A leucine sits on the face of a helix in the target, the PPC domain-containing protein from Actinomycetes bacterium, offering an oily foothold amid acidic side chains. A 72-residue minibinder is modelled against this surface. All structures here are computed, and so is every verdict on whether a replacement helps, harms or preserves binding; nothing is measured.

Target: MRTYPSDDGRAAFVSLERDEDLMDGLNLAVAELGFRAATLQVIGGLEEAALGYLDPSTQEYVRTTTGHVEIASGLGNVSVRDGEPFIHLHLVVSGIDGSARGGHAMDGCRAFVVEAYLRELTGPPPVRLPVEGMALKVWPGTPPTAS

Starting binder: GDDDDDDETPERRRRRAARFEKLARRVFKKHGLEKEFDKALRAARNGEGESLQARVFKILARYRREQRRQRQ

Structure prediction before any mutation:
Amino acid sequence: MRTYPSDDGRAAFVSLERDEDLMDGLNLAVAELGFRAATLQVIGGLEEAALGYLDPSTQEYVRTTTGHVEIASGLGNVSVRDGEPFIHLHLVVSGIDGSARGGHAMDGCRAFVVEAYLRELTGPPPVRLPVEGMALKVWPGTPPTAS
Amino acid sequence: GDDDDDDETPERRRRRAARFEKLARRVFKKHGLEKEFDKALRAARNGEGESLQARVFKILARYRREQRRQRQ
Repeated sequence: MRTYPSDDGRAAFVSLERDEDLMDGLNLAVAELGFRAATLQVIGGLEEAALGYLDPSTQEYVRTTTGHVEIASGLGNVSVRDGEPFIHLHLVVSGIDGSARGGHAMDGCRAFVVEAYLRELTGPPPVRLPVEGMALKVWPGTPPTAS
Repeated sequence: GDDDDDDETPERRRRRAARFEKLARRVFKKHGLEKEFDKALRAARNGEGESLQARVFKILARYRREQRRQRQ
């Protein structure tokens, strides 16, 4: 994994080496850059992809995996969860026939080529909190106040 | 497919952990933090306290705060 920060340090490109885990690489990039709130964009290819679908009836992720795919779209953000930076990333991936499938990026997305863009959001970061009736920690619906 | 079962196996977790260790070591070497990485790895392997991942992220957060102070 390598970062290419902008001169002001508020944005960076990120590349992953082949076989690096996507989420591990991005989390280390975020930590290296010191971002606590950011936008995230990802394109490239994966040797393996692991995608989640949150089943609303069970409140649990249904995990699916694929072999080699293109990352047709990767969109996400960085916010704070339990005092630490947290990456939320969704992918749309495509196979050799051009068919697309998508979901929540999980651990086990193994890089073939990954190119990402991170842009820091200034001010107080969004904080993920527990909400009654949900298994997920989410933004509580009130924007953080600027201080 | 059949890879779904392998994705949740202890062997798959071990392979992912080995990839993280290799990746994190390279990041720490880039910043002159290899001694700190070796210390964190030994502590995580001794099975007490925090995981290697938690230790790695805490060290990088501290390092980044020091770099920002030095630039100001």

The leucine is the target's L28, on a helix that also carries D24, N27, A31 and E32. The binder meets it with F20 and L23 from its first helix and F57 from its third. Replacements always refer to the binder, and each mutant is built from and compared with the running best, initially the starting design.

Does the D4V, R26H, K30M, R64Y mutant weaken or strengthen the predicted association with the target? Prediction: it weakens it greatly. In the binder's first helix, R26 and K30 give up salt bridges to target E20 and E32. In the third, Y64 lies against target L33 and G34 but lacks the arginine's hydrogen bond to the L33 backbone. V4 leaves target T65, and the binder shifts. Removing positive charge beside an acidic surface is a plausible cause.

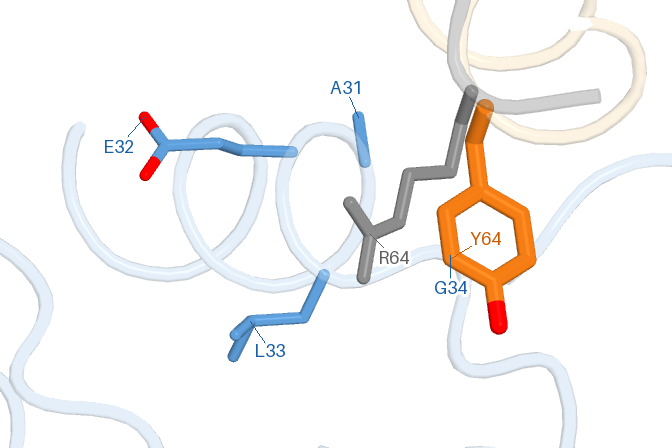
R64Y beside target A31, E32, L33 and G34, with the old side chain gray, the new one orange and target residues blue. The close-ups each come from a single predicted structure, whose polar contacts are dashed; the description keeps to bonds found in a majority of the models.

I'd welcome your opinion on whether Q53R with R64K pushes the modelled affinity up or down. Prediction: up, by a lot. On the third helix, Q53 only grazes target D24, whereas R53 forms a salt bridge with it. K64 gives up the backbone hydrogen bond but stays positive and rests against target L33 and G34. The new charge pair is an attractive explanation, although the replacements cannot be separated. Both are carried forward in the new running best.

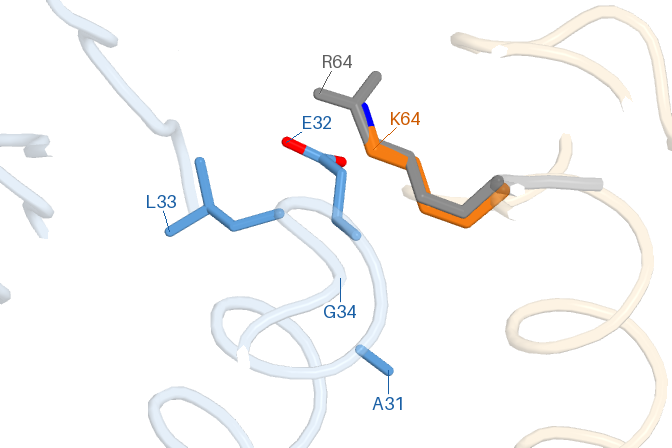
R64K beside target A31, E32, L33 and G34.

Judge the D3E, D5S mutant: does predicted binding drop? Prediction: no, it holds steady. Both residues lie in the binder's acidic opening loop. The longer E3 reaches target R81 for a salt bridge, while position 5 stays unengaged. A bridge from a presumably mobile tail may be worth little, and neither replacement is kept.

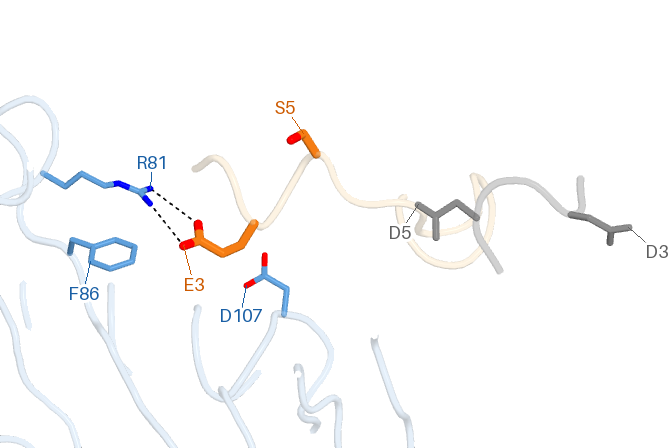
D3E and D5S near target R81, F86 and D107, with the old binder overlaid on the new pose.

Would R12P with R26T loosen or tighten the modelled complex? Prediction: neither. The first helix loses salt bridges from R12 to target E48 and from R26 to target E17 and E20. Meanwhile, binder R16 picks up bridges to target D21 and D24, which may compensate. The running best stands.

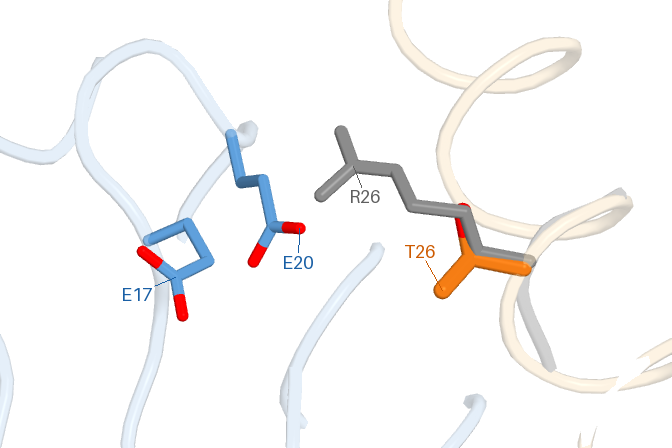
R26T near target E17 and E20.

Which way do F20H, A24W, V56I and K64H move the computed affinity? Prediction: far down. H20 hydrogen bonds to target D24, W24 presses against target L28 and A31, and H64 bonds to the backbone of target A31 and E32. However, I56 leaves target L28, the binder moves, and its bridges to target E48 and D107 break, though others form. A tryptophan in place of alanine may be too bulky for the original fit.

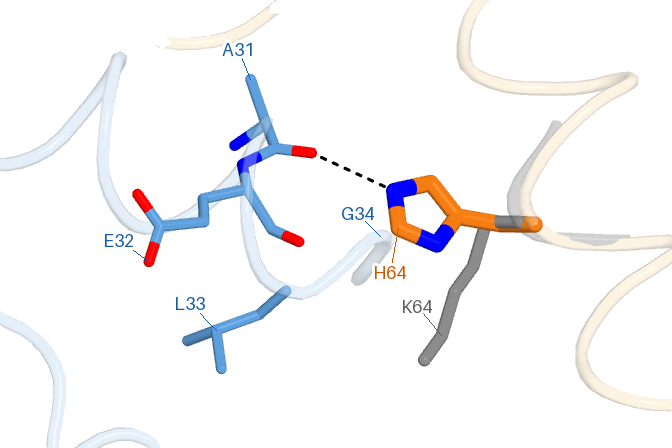
K64H beside target A31, E32, L33 and G34, with the old binder overlaid on the new pose.

Consider R16A, R26K, K30Y and F57Y: does expected binding fall? Prediction: yes, it falls. K26 preserves the arginine's bridges, and Y57 covers target N27, L28 and A31 just as phenylalanine does. A16 and Y30, however, forfeit bridges to target D107 and E32, and the binder sits differently. The lost charges are the likelier culprits.

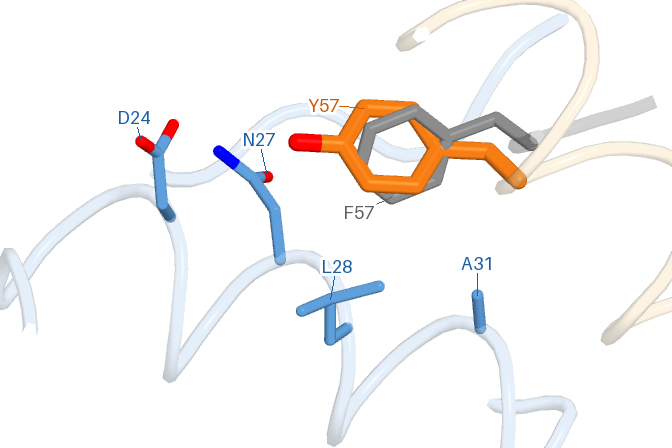
F57Y beside target D24, N27, L28 and A31.

Does R19I with F20W weaken or strengthen the predicted association? Prediction: it does neither. Isoleucine removes a positive charge near target R110 and leans on target D19 and E20. W20 extends from target D24 to L28, and binder R16 gains bridges to target D21 and D24, but binder L23 loses touch with D24. The contacts look promising without yielding an advantage, so the pair is left behind.

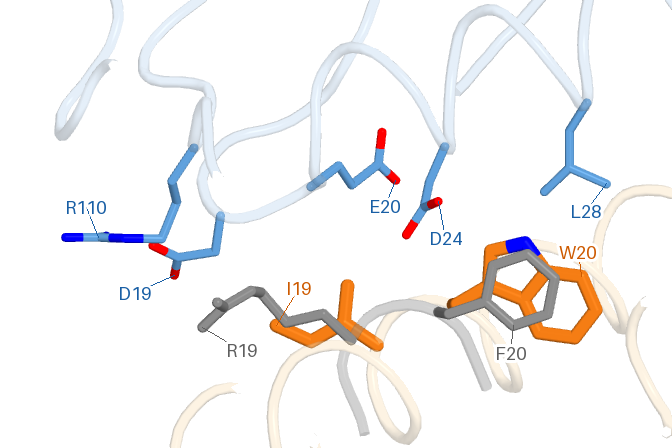
R19I and F20W among target D19, E20, D24, L28 and R110.

In your view, do R26E, L60A, K64E and R68W send the modelled affinity up or down? Prediction: sharply down. E26 abandons target E17 and E20, and A60 hardly reaches target A31. The end of the third helix also lets go: E64 leaves target L33 and G34, and W68 loses the arginine's bonds to their backbone and its bridge to target E120. Making the binder much more negative probably suits this acidic site poorly.

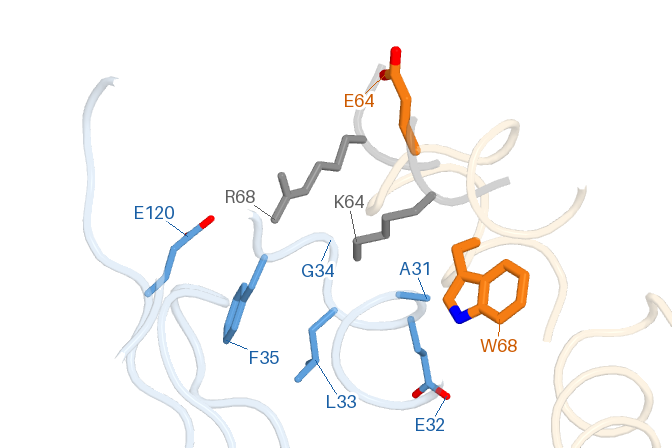
K64E and R68W near target A31, E32, L33, G34, F35 and E120.

Judge K30N with V56I: does predicted binding drop? Prediction: yes, it drops. Isoleucine at 56 skims target L28 much as valine does. Asparagine at 30, shorter than lysine and uncharged, loses the salt bridge to target E32. That is the clearest difference, and it suggests that K30 matters.

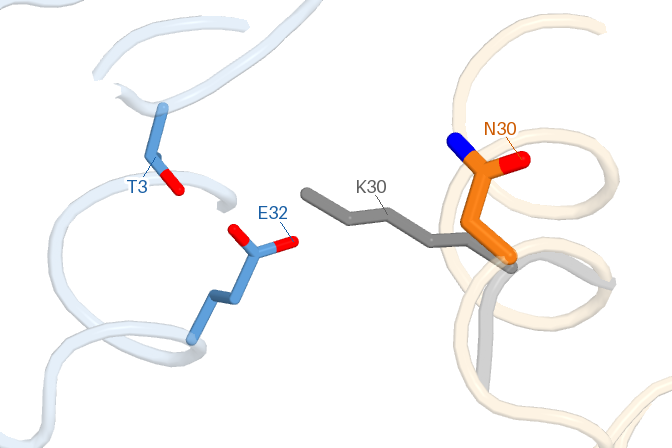
K30N near target T3 and E32.

Do R16K, A24L, V27M and R68L make for a weaker or stronger modelled association? Prediction: a much weaker one. K16 still touches target D107 but no longer bridges to it. L24 only brushes target L28 and A31, while M27 settles against those two and E32. The binder shifts, with L68 leaving target G34 and E120 for D8 and G9. Extra bulk at the centre may disturb the fit, though the lost polar contacts could also be responsible.

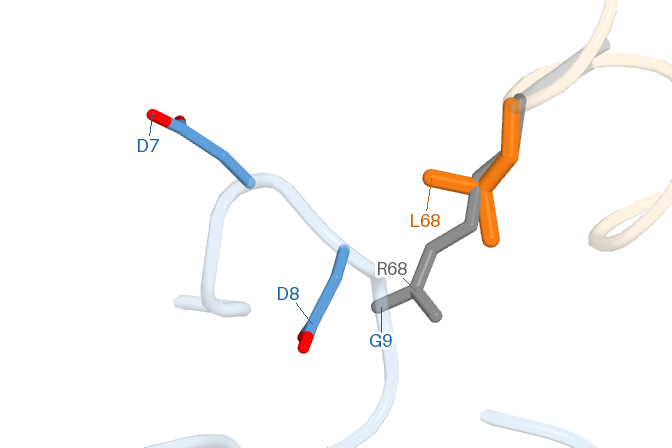
R68L near target D7, D8 and G9, with the old binder overlaid on the new pose.

What is your guess for K30H with K64W: computed affinity up or down? Prediction: down. W64 keeps the contacts with target L33 and G34 and adds a hydrogen bond to the L33 backbone. H30, likely neutral, cannot sustain the bridge to target E32. Suspicion again falls on position 30, although position 64 loses a charge too.

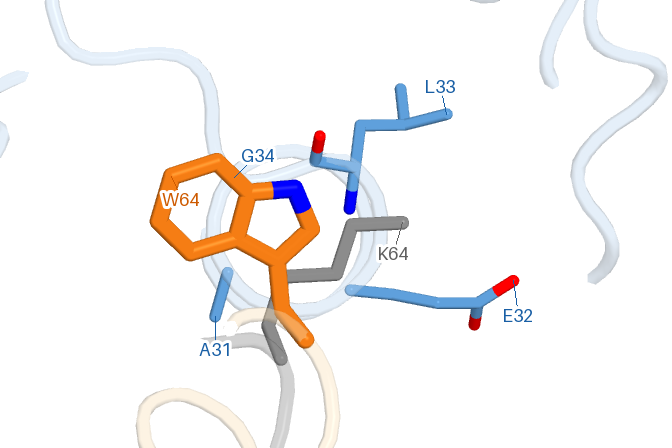
K64W beside target A31, E32, L33 and G34.

Take D7E, R12Y, R19K and R68Q: does expected binding decline? Prediction: no, it stays about level. E7 drifts from target R63, Y12 loses the bridge to target E48, and Q68 releases target L33, G34 and E120. K19 gains a bridge to target D19 while remaining near target R110. Either that gain offsets the losses or these outer contacts are dispensable. The running best is unchanged.

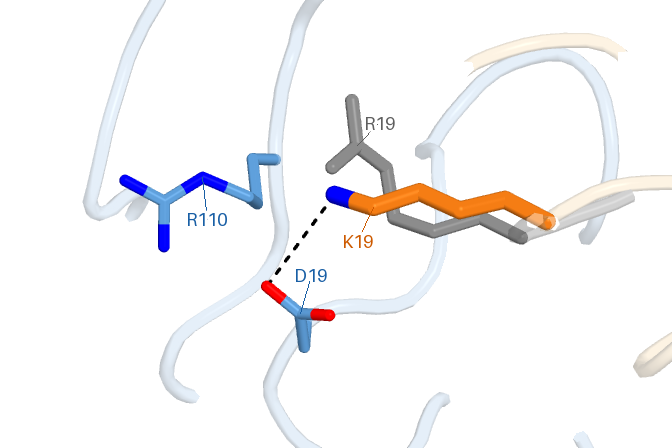
R19K near target D19 and R110.

Does F20L with R68Y weaken or strengthen the predicted association? Prediction: it weakens it. L20 takes over the contact with target D24. Y68 loses the arginine's hydrogen bonds and salt bridge, and along the same helix K64 leaves target L33 and G34 while F57 leaves target A31. Since glutamine is tolerated at 68, the trouble may be a bulky ring unsettling its neighbours.

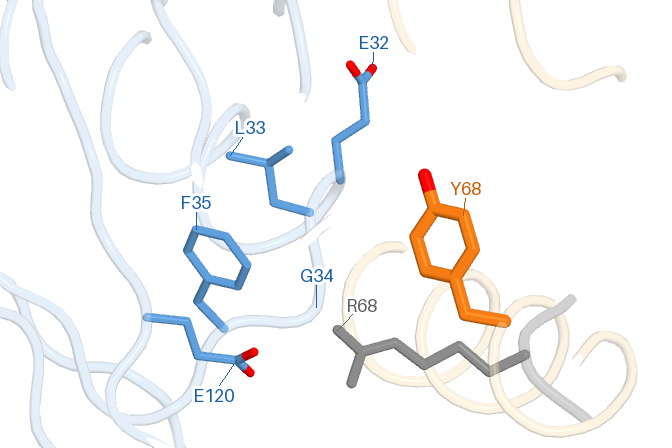
R68Y near target E32, L33, G34, F35 and E120.

I'd value your view on whether D3E, F20L, V27I and F57V raise or lower the modelled affinity. Prediction: they raise it. I27 sits firmly against target M1 and L28, which valine only skims. The smaller V57 keeps target N27 and L28 but gives up A31, L20 stays on target D24, and E3 grazes target R81. Binder R53 adds a bridge to target D107, while K64 leaves target L33 and G34. Compact aliphatic side chains may let the helices seat better, but no single replacement can be credited. All four are carried into the new running best.

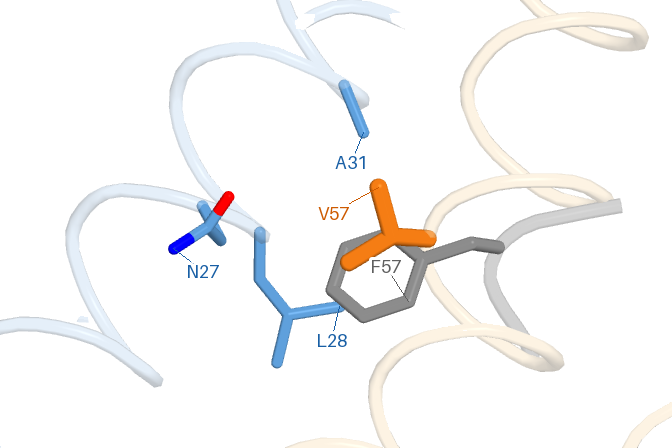
F57V beside target N27, L28 and A31.

Judge E8D, R19E, K58I and R62K: does predicted binding drop? Prediction: yes, steeply. The shorter D8 loses the bridge to target R63, and I58 and K62 both part from target E84. The binder adopts a different placement, in which E19 pairs with target R36 instead of touching target D19. With so much rearranged, the cause is hard to locate.

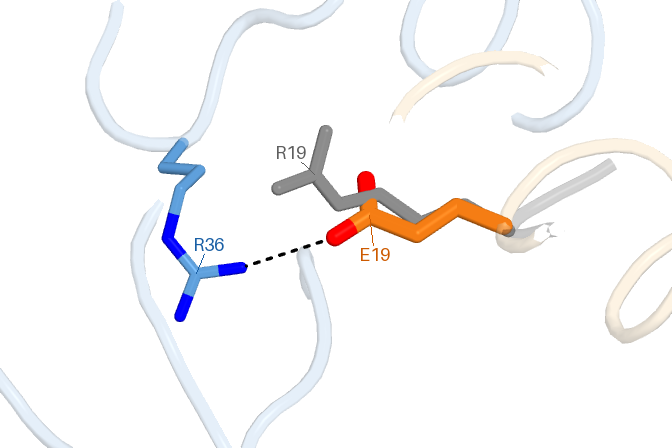
R19E near target R36, with the old binder overlaid on the new pose.

Do D4Y, D5S, R26E and S51N weaken or strengthen the computed association? Prediction: neither. Loop positions 4 and 5 trade faint contacts with target M106 for one with target R63, and loop position 51 remains unengaged. E26 loses the bridge to target E17 at no evident cost, so that bridge appears optional even when the charge is reversed. Nothing is carried forward.

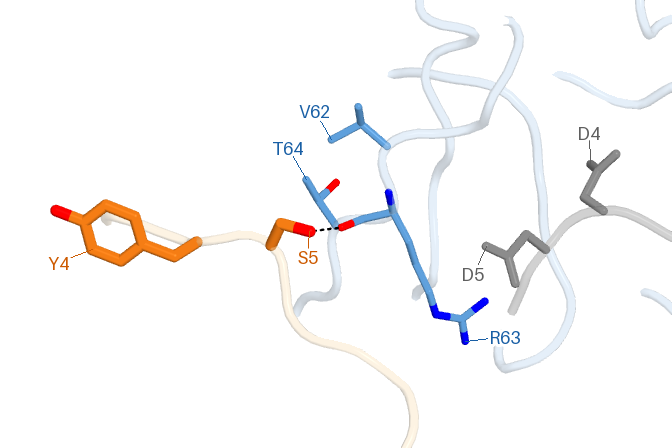
D4Y and D5S near target V62, R63 and T64, with the old binder overlaid on the new pose.

Where would you expect E8Q with R53W to push the modelled affinity? Prediction: a long way down. Q8 exchanges the bridge to target R63 for a hydrogen bond to the backbone of target D107. W53 lies against target D24 and N27 but cannot bridge to D24 or D107, and binder L23, V57 and A61 each lose contact with part of the site. Lost charge pairing and crowding by the ring are both plausible causes.

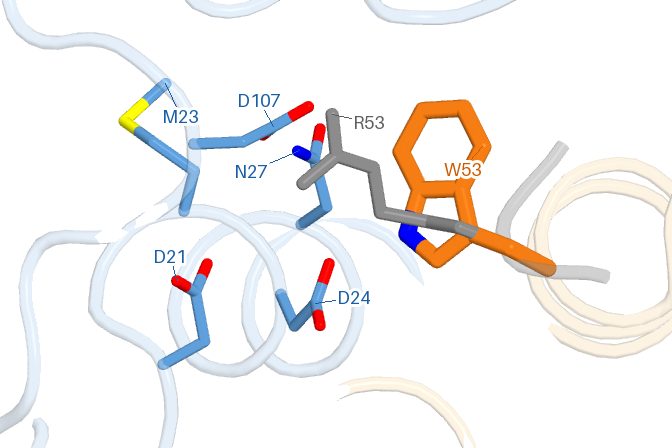
R53W among target D21, M23, D24, N27 and D107.

Assess D6A with R15E: does predicted binding suffer? Prediction: no, it holds steady. Neither the loop position nor the first-helix position engages the target, before or after. Binder R16 and L23 shed some packing without apparent penalty, and the running best stays.

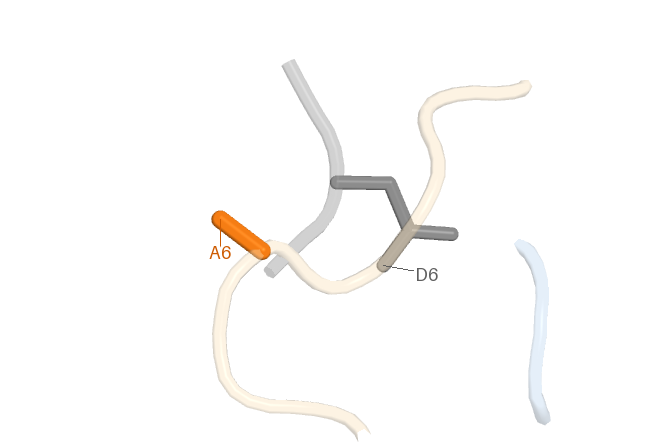
D6A, with the old binder overlaid on the new pose and no target residue near enough to draw.

Does the E3K, R19K, R53A, R62K mutant weaken or strengthen the expected association? Prediction: it does neither, and is not adopted. K3 leaves target R81, K19 still touches target D19, and K62 loses the bridge to target E84. A53 gives up the bridges to target D24 and D107, while binder R15 and R16 form new ones to target E48 and D21. These may compensate. The result also suggests that the tryptophan mutant suffers from bulk or from E8Q, beyond the mere absence of arginine.

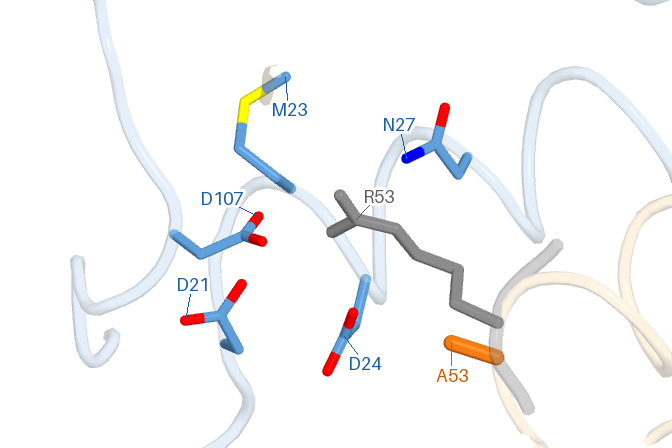
R53A among target D21, M23, D24, N27 and D107.

The overall best carries D3E, F20L, V27I, Q53R, F57V and R64K. It is predicted to bind far better than the starting design, and its interface is modelled with confidence.

Final binder: GDEDDDDETPERRRRRAARLEKLARRIFKKHGLEKEFDKALRAARNGEGESLRARVVKILARYKREQRRQRQ

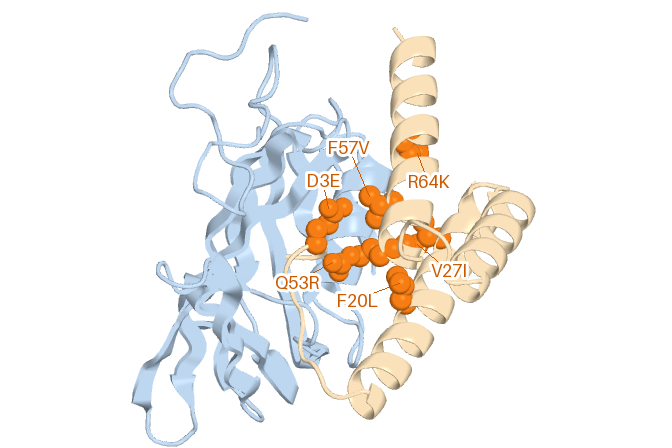
The final complex, target pale blue and binder pale orange, with side chains that differ from the start shown as orange spheres.

The predictions favor a compact aliphatic centre against the target's helix: binder L23, I27 and V57 around target L28, L20 on target D24, and L60 and A61 over target A31. Around it they favor positive side chains facing the target's acids, especially K30, which shares target E32 with binder H31 and K64. R16 and R53 reach target D107, and R53 also D24, although alanine at 53 is tolerated in one combination. Binder E8, paired with target R63, looks worth keeping, while the bridges from positions 26, 62 and 68 appear more negotiable.

They disfavor losing the lysine at 30, enlarging A24, placing large rings at 53, 64 or 68, and stripping several positive charges from the interface at once. Each of these lessons is an inference from replacements made together.